# Design review: an antibody Fv against Q9YH85

## The starting design

The starting design was an antibody Fv for which no reliable placement was found on its target, the protein with UniProt accession Q9YH85.

Starting design: VH: QVQLVQSGAEVKKPGSSVKVSCKASGGTFSSYFMSWVRQAPGQGLEWIGGIIPSFGYANYNAKFQGRVTITVDKSTTTAYMELSSLRSEDTAVYFCARESGDEYYYGMDVWGQGTTVTVSS VL: DIQMTQSPSSLSASVGDRVTITCKASQSIYSYVAWYQQKPGKAPKFLIYAASSLQSGVPDRFSGSGSGTDFTLTISSLQPEDFATYFCQQSYDSPYTFGQGTKLEIK

Target sequence: ASCIVSGYGHYLTFDGFSFDFQSSCALVLCTTIHGACERSDTFPTFTVTVTAKNEDRDTSLACVVKQVEVEVFNYYIVIHRAYKYTVMINNERLYLPLKLGQGKVNIFAFGFHIVVETDFGLKVVYDWKTFLSVTIPRSFQNLTYGLCGRYNGNPDDDLVAAGGTPRFGVTDFVQSWAKRDTFCR

All structures and binding effects were computed from modelled interfaces, and none was measured. Binder residues carry H: or L: for the heavy or light chain, and target residues have no prefix. Numbering is sequential along each chain. Each candidate was made from, and compared with, the incumbent, the best design up to that point.

## CDR-H3 and the light-chain loops

Candidate 1 made the edits H:D102K + H:E103S + H:Y105S + L:Y30D, and its predicted hold on the target was far tighter. The Fv now had a defined placement, with H:K102 just reaching E117 and L:D30 grazing K84. Neither new serine made a consistent contact. Removing two acids from a loop near E117 plausibly improved the charge match, though no edit was isolated. This became the incumbent.

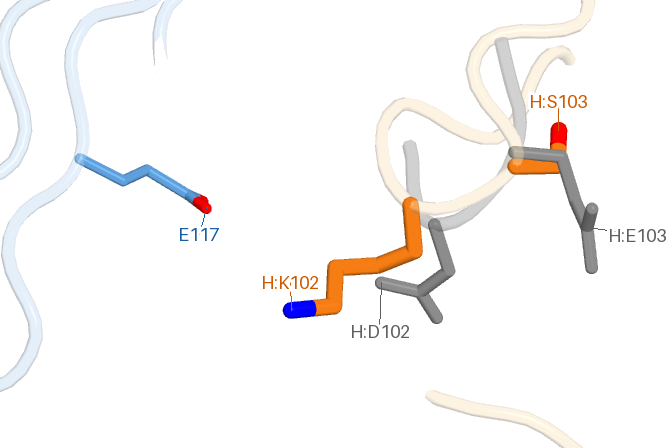
H:E103S and H:D102K with target E117, showing old side chains in gray, new ones in orange and target residues in blue. Throughout, dashed lines are the polar contacts of just the one model drawn; the text follows the consensus of the predictions, so the two can differ.

In candidate 2, H:K102R + L:S94E probably reduced predicted binding. The arginine formed a salt bridge with E117, while L:E94 stayed against F112 but lacked the serine's backbone hydrogen bond to K129. A carboxylate beside an aromatic ring may have cost more than the bridge returned. The incumbent stayed.

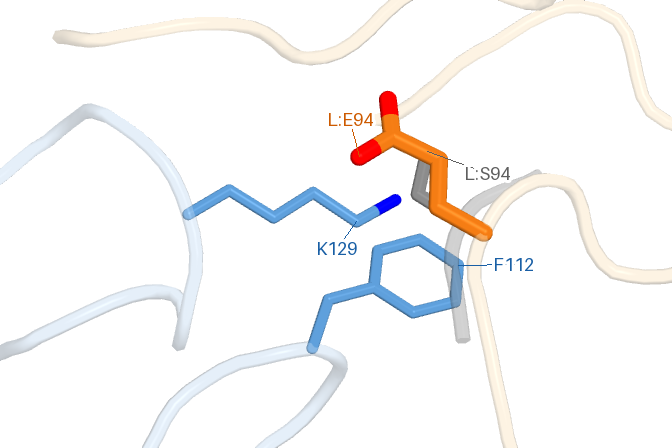
L:S94E with target F112 and K129.

## The heavy chain around F110

Introduced in candidate 3, H:Y32Q lowered the computed affinity and was dropped. Both side chains only brushed F110. Elsewhere, H:Y104 gained a hydrogen bond to N106, but H:N59 lost its packing against F112 and H:E99 its hydrogen bond to the G111 backbone, suggesting an indirect effect on neighbouring loops.

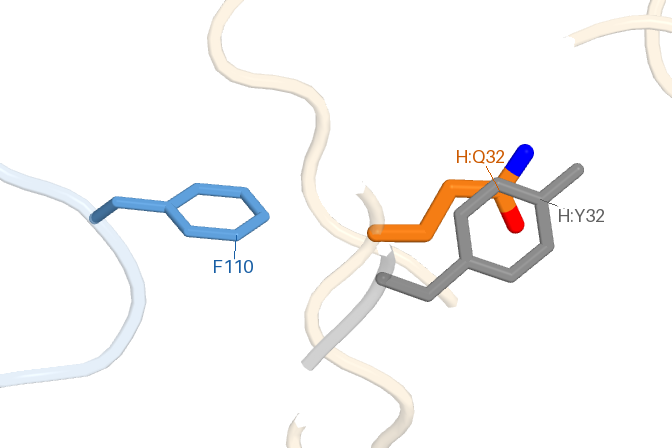
H:Y32Q with target F110.

According to the structural model, H:I52Y in candidate 4 decreased binding. The isoleucine had rested against H113. The tyrosine packed against both F110 and H113, and hydrogen-bonded to H113 and the F110 backbone. These richer contacts did not explain the loss, although the larger ring may have been hard to accommodate. The isoleucine was kept.

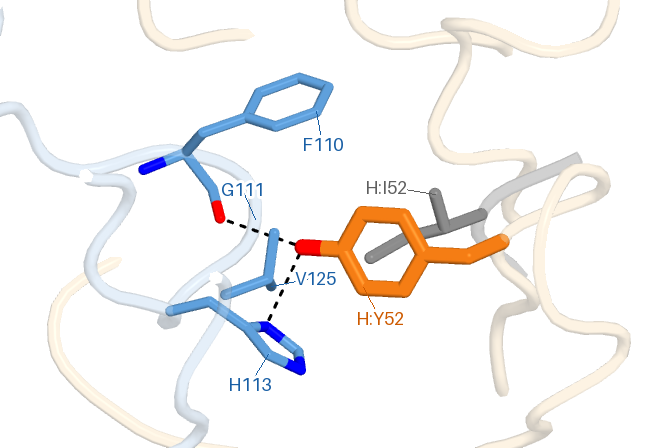
H:I52Y with target F110, G111, H113 and V125.

## The loops facing F112 and E117

Candidate 5 carried L:V33L + L:A34N + L:S91H, and its predicted hold was looser. Of the original residues, only L:S91 had reached the target, lightly touching Y85 and F112. The edited Fv could no longer be placed reliably and was set aside. Such positions usually lie near the Fv core, where added bulk could have disturbed loop support.

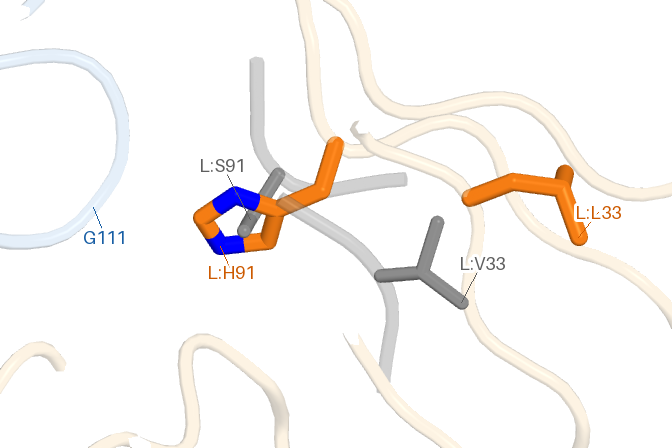
L:S91H and L:V33L with target G111.

In candidate 6, H:S31D + H:K102R + L:S94N boosted predicted binding, giving a new incumbent. H:R102 again turned a marginal contact with E117 into a salt bridge, and H:D31 grazed F110 as the serine had. L:N94 stayed against F112 without the K129 hydrogen bond, and H:E99 lost its bond to G111. Candidate 2 had shared both the arginine and the missing K129 bond, so the difference presumably lay in the neutral residue at L:94, the aspartate at H:31, or both.

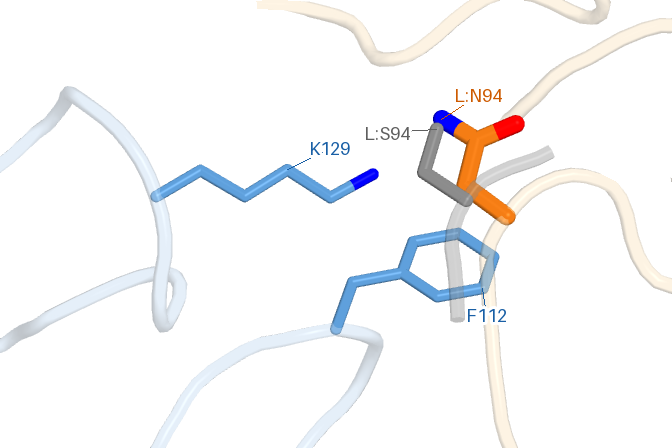
L:S94N with target F112 and K129.

## CDR-H3 near Y85 and P97

Introduced together in candidate 7, H:G27Y + H:S54E + H:S100P + H:Y104W + H:S105P improved the computed affinity, and all were carried forward. H:E54 formed a salt bridge with K123, which the serine had scarcely reached, and H:P105 made new contact with Y85. H:W104 kept the tyrosine's packing against P97 but not F108. H:P100 gave up a faint touch on F110, and H:27 made no lasting contact before or after.

Elsewhere, H:I52 packed against H113, H:Y106 left A109, and H:R102 gained F108 packing and a backbone-to-backbone hydrogen bond with A109. Prolines restrict a backbone and may have shaped the loop to pair with this target strand, but the credit could not be divided.

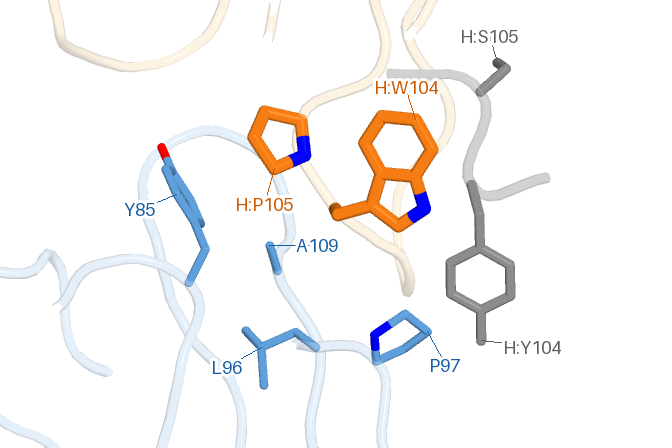
H:Y104W and H:S105P with target Y85, L96, P97 and A109, the old binder overlaid on the new pose.

In the model of candidate 8, H:P105Y + L:S91F decreased binding, and neither edit was kept. H:Y105 lost the proline's contact with Y85, while L:F91 only skimmed that residue, as the serine had. H:R102 came off F110, and H:S103 lost its backbone hydrogen bond with A109. New contacts from H:W104 to L96 and H:Y57 to S133 apparently did not make up for the disrupted strand pairing.

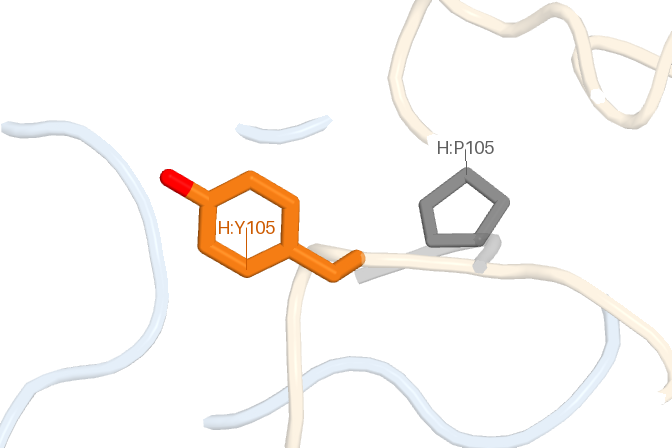
H:P105Y, with the old binder overlaid on the new pose.

Candidate 9 made the reversions H:W104Y + L:D30Y, and its predicted hold was neither tighter nor looser. The tryptophan's packing against P97 gave way to light contacts with L96, P97 and A109. The hydrogen bond from L:D30 to Y95 disappeared, as did the packing of H:F55 against K123. None of these seemed essential, and the incumbent stood.

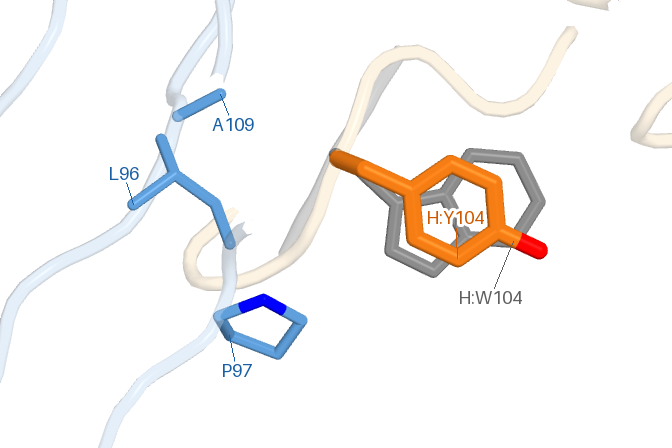
H:W104Y with target L96, P97 and A109.

In candidate 10, H:W104Y + H:G107A did not appreciably alter predicted binding and was not adopted. The tyrosine leaned on L96 instead of P97, and neither residue at H:107 engaged the target. This nonpolar target loop appeared to accept either aromatic ring.

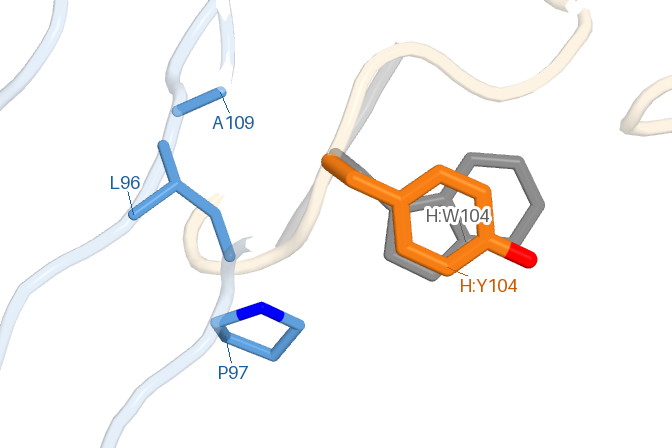
H:W104Y beside target L96, P97 and A109.

Introduced in candidate 11, H:W104Y + L:S91L improved the computed affinity and made a new incumbent. H:Y104 traded P97 packing for glancing contacts with L96, P97 and A109, while L:L91, like the serine, only brushed Y85. H:W104Y had appeared in two neutral candidates, which pointed to the leucine without isolating it. The target contacts did not explain the gain.

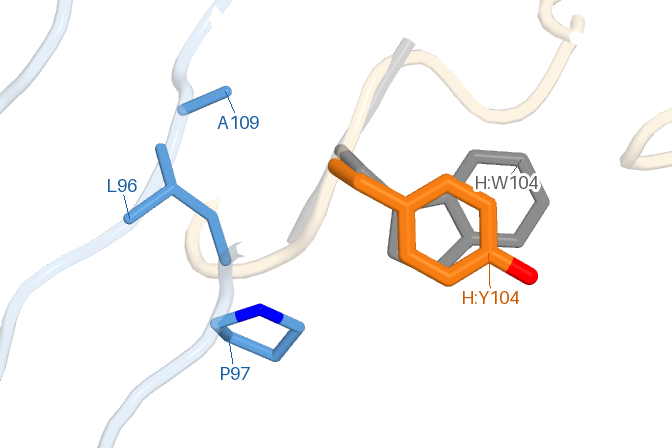
H:W104Y near target L96, P97 and A109.

## The target strands at A109 and V125

According to the model, H:S103T + L:V33L in candidate 12 left binding essentially unaffected. The threonine kept the hydrogen bond with A109, as might be expected of a bond between backbones. L:33 remained out of contact, and a new salt bridge from L:D93 to K129 brought no evident benefit. The incumbent was retained.

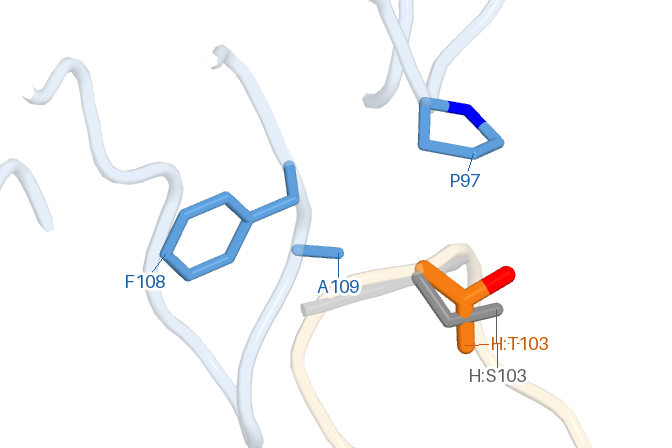
H:S103T with target P97, F108 and A109.

Candidate 13 carried H:F55L + H:S103V, and its predicted hold was slightly tighter. H:L55 kept the phenylalanine's packing against V125 but not K123, and H:V103 preserved the backbone bond with A109. Valine favors extended backbones, but so does threonine, which had brought no evident gain, so the cause remained uncertain. Both edits entered the incumbent.

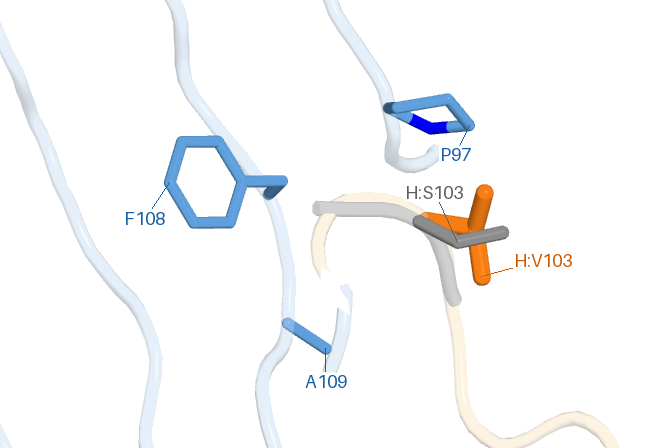
H:S103V with target P97, F108 and A109.

In candidate 14, H:L55Q + H:R102M reduced predicted binding and was discarded. Methionine preserved the arginine's packing against F108 and F110 and its backbone bond with A109, but could not form the E117 salt bridge. The glutamine left V125 and only grazed K123. H:E54 also lost its bridge to K123 and H:F33 its contact with F112, while H:Y57 gained S133 packing and H:N59 a hydrogen bond to H113. Lost charge pairing and lost nonpolar contact were both plausible causes.

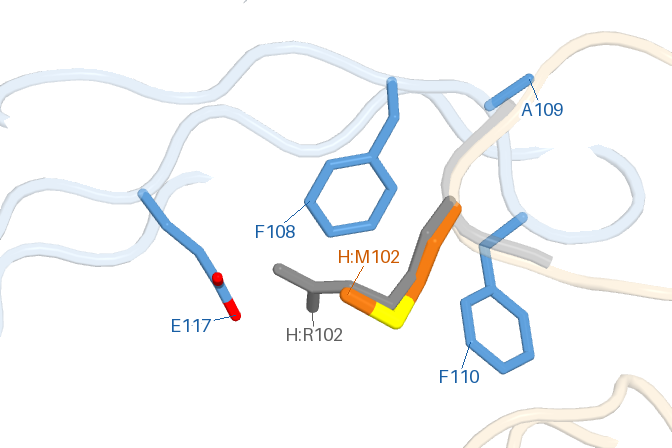
H:R102M with target F108, A109, F110 and E117.

## The CDR-H1 edge

Introduced in candidate 15, H:D31S + H:A58T + L:V33L roughly conserved the computed affinity, and the incumbent stayed. H:31 still skimmed F110, H:T58 newly brushed H113, and L:33 stayed clear of the target. H:N59 gained hydrogen bonds to H113 and the F112 backbone, perhaps offsetting the loss of H:F33 packing against F112 and of the backbone bond between L:Y92 and K84.

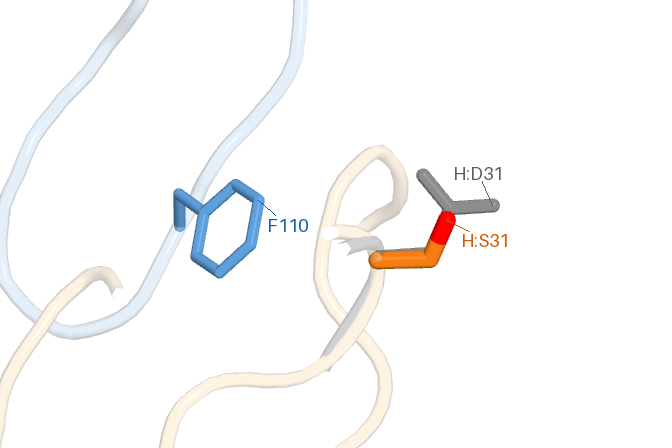
H:D31S with target F110.

According to the model, H:Y32M in candidate 16 left binding about the same and was not kept. Methionine touched F110 as lightly as tyrosine had. H:V103 and H:Y104 gained packing against P97 and L96, respectively, while H:Y57 left V125. Set beside the glutamine result, this suggested that H:32 needed nonpolar bulk more than a ring.

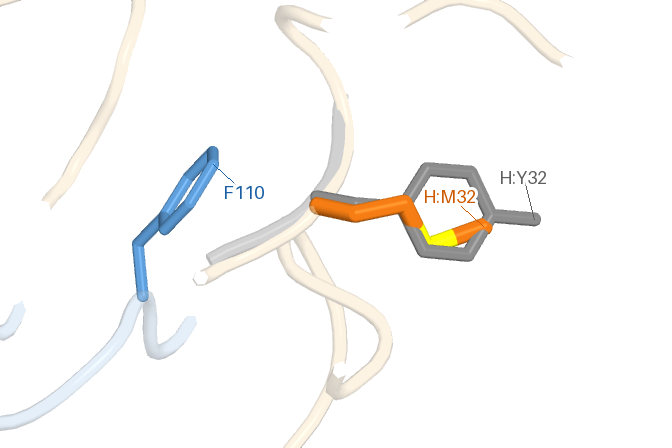
H:Y32M with target F110.

## The whole interface

Candidate 13 was the best design overall, with a confidently modelled interface and far better predicted binding than the start. It carried H:G27Y + H:S31D + H:S54E + H:F55L + H:S100P + H:D102R + H:E103V + H:Y105P + L:Y30D + L:S91L + L:S94N.

Final design: VH: QVQLVQSGAEVKKPGSSVKVSCKASGYTFSDYFMSWVRQAPGQGLEWIGGIIPELGYANYNAKFQGRVTITVDKSTTTAYMELSSLRSEDTAVYFCAREPGRVYPYGMDVWGQGTTVTVSS VL: DIQMTQSPSSLSASVGDRVTITCKASQSIDSYVAWYQQKPGKAPKFLIYAASSLQSGVPDRFSGSGSGTDFTLTISSLQPEDFATYFCQQLYDNPYTFGQGTKLEIK

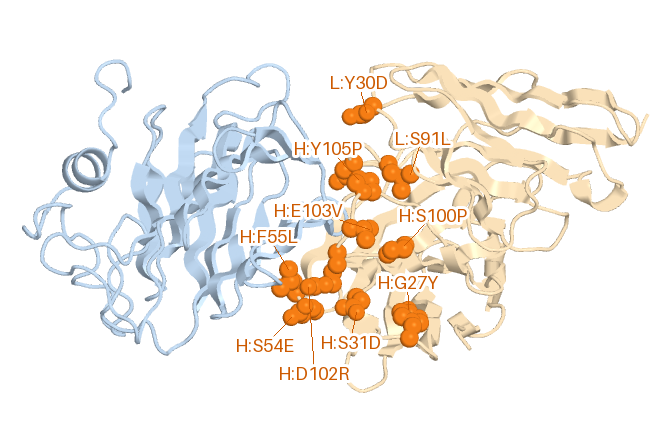
The final complex, with the target in pale blue, the binder in pale orange and side chains that differ from the start as orange spheres.

The predictions favored a largely aromatic and nonpolar enclosure for F110 and F112. H:F33, H:I52 and H:P53 met F110, while H:F33, H:W47, H:N59, L:N94 and L:Y96 surrounded F112. H:L55 and H:Y57 covered V125, and H:P105, L:Y32 and L:Y92 covered Y85.

They also favored arginine at H:102, which combined packing against F108 and F110 with a salt bridge to E117 and, alongside H:V103, backbone pairing with A109. Acids at H:54 and L:93 matched K123 and K84. Either tyrosine or tryptophan served at H:104, and leucine appeared preferable at L:91.

The predictions argued against tyrosine at H:52 and glutamine at H:32. Less certainly, because these edits came in combinations, they disfavored glutamate at L:94, rings at L:91, tyrosine at H:105, glutamine at H:55 and removal of the positive charge at H:102.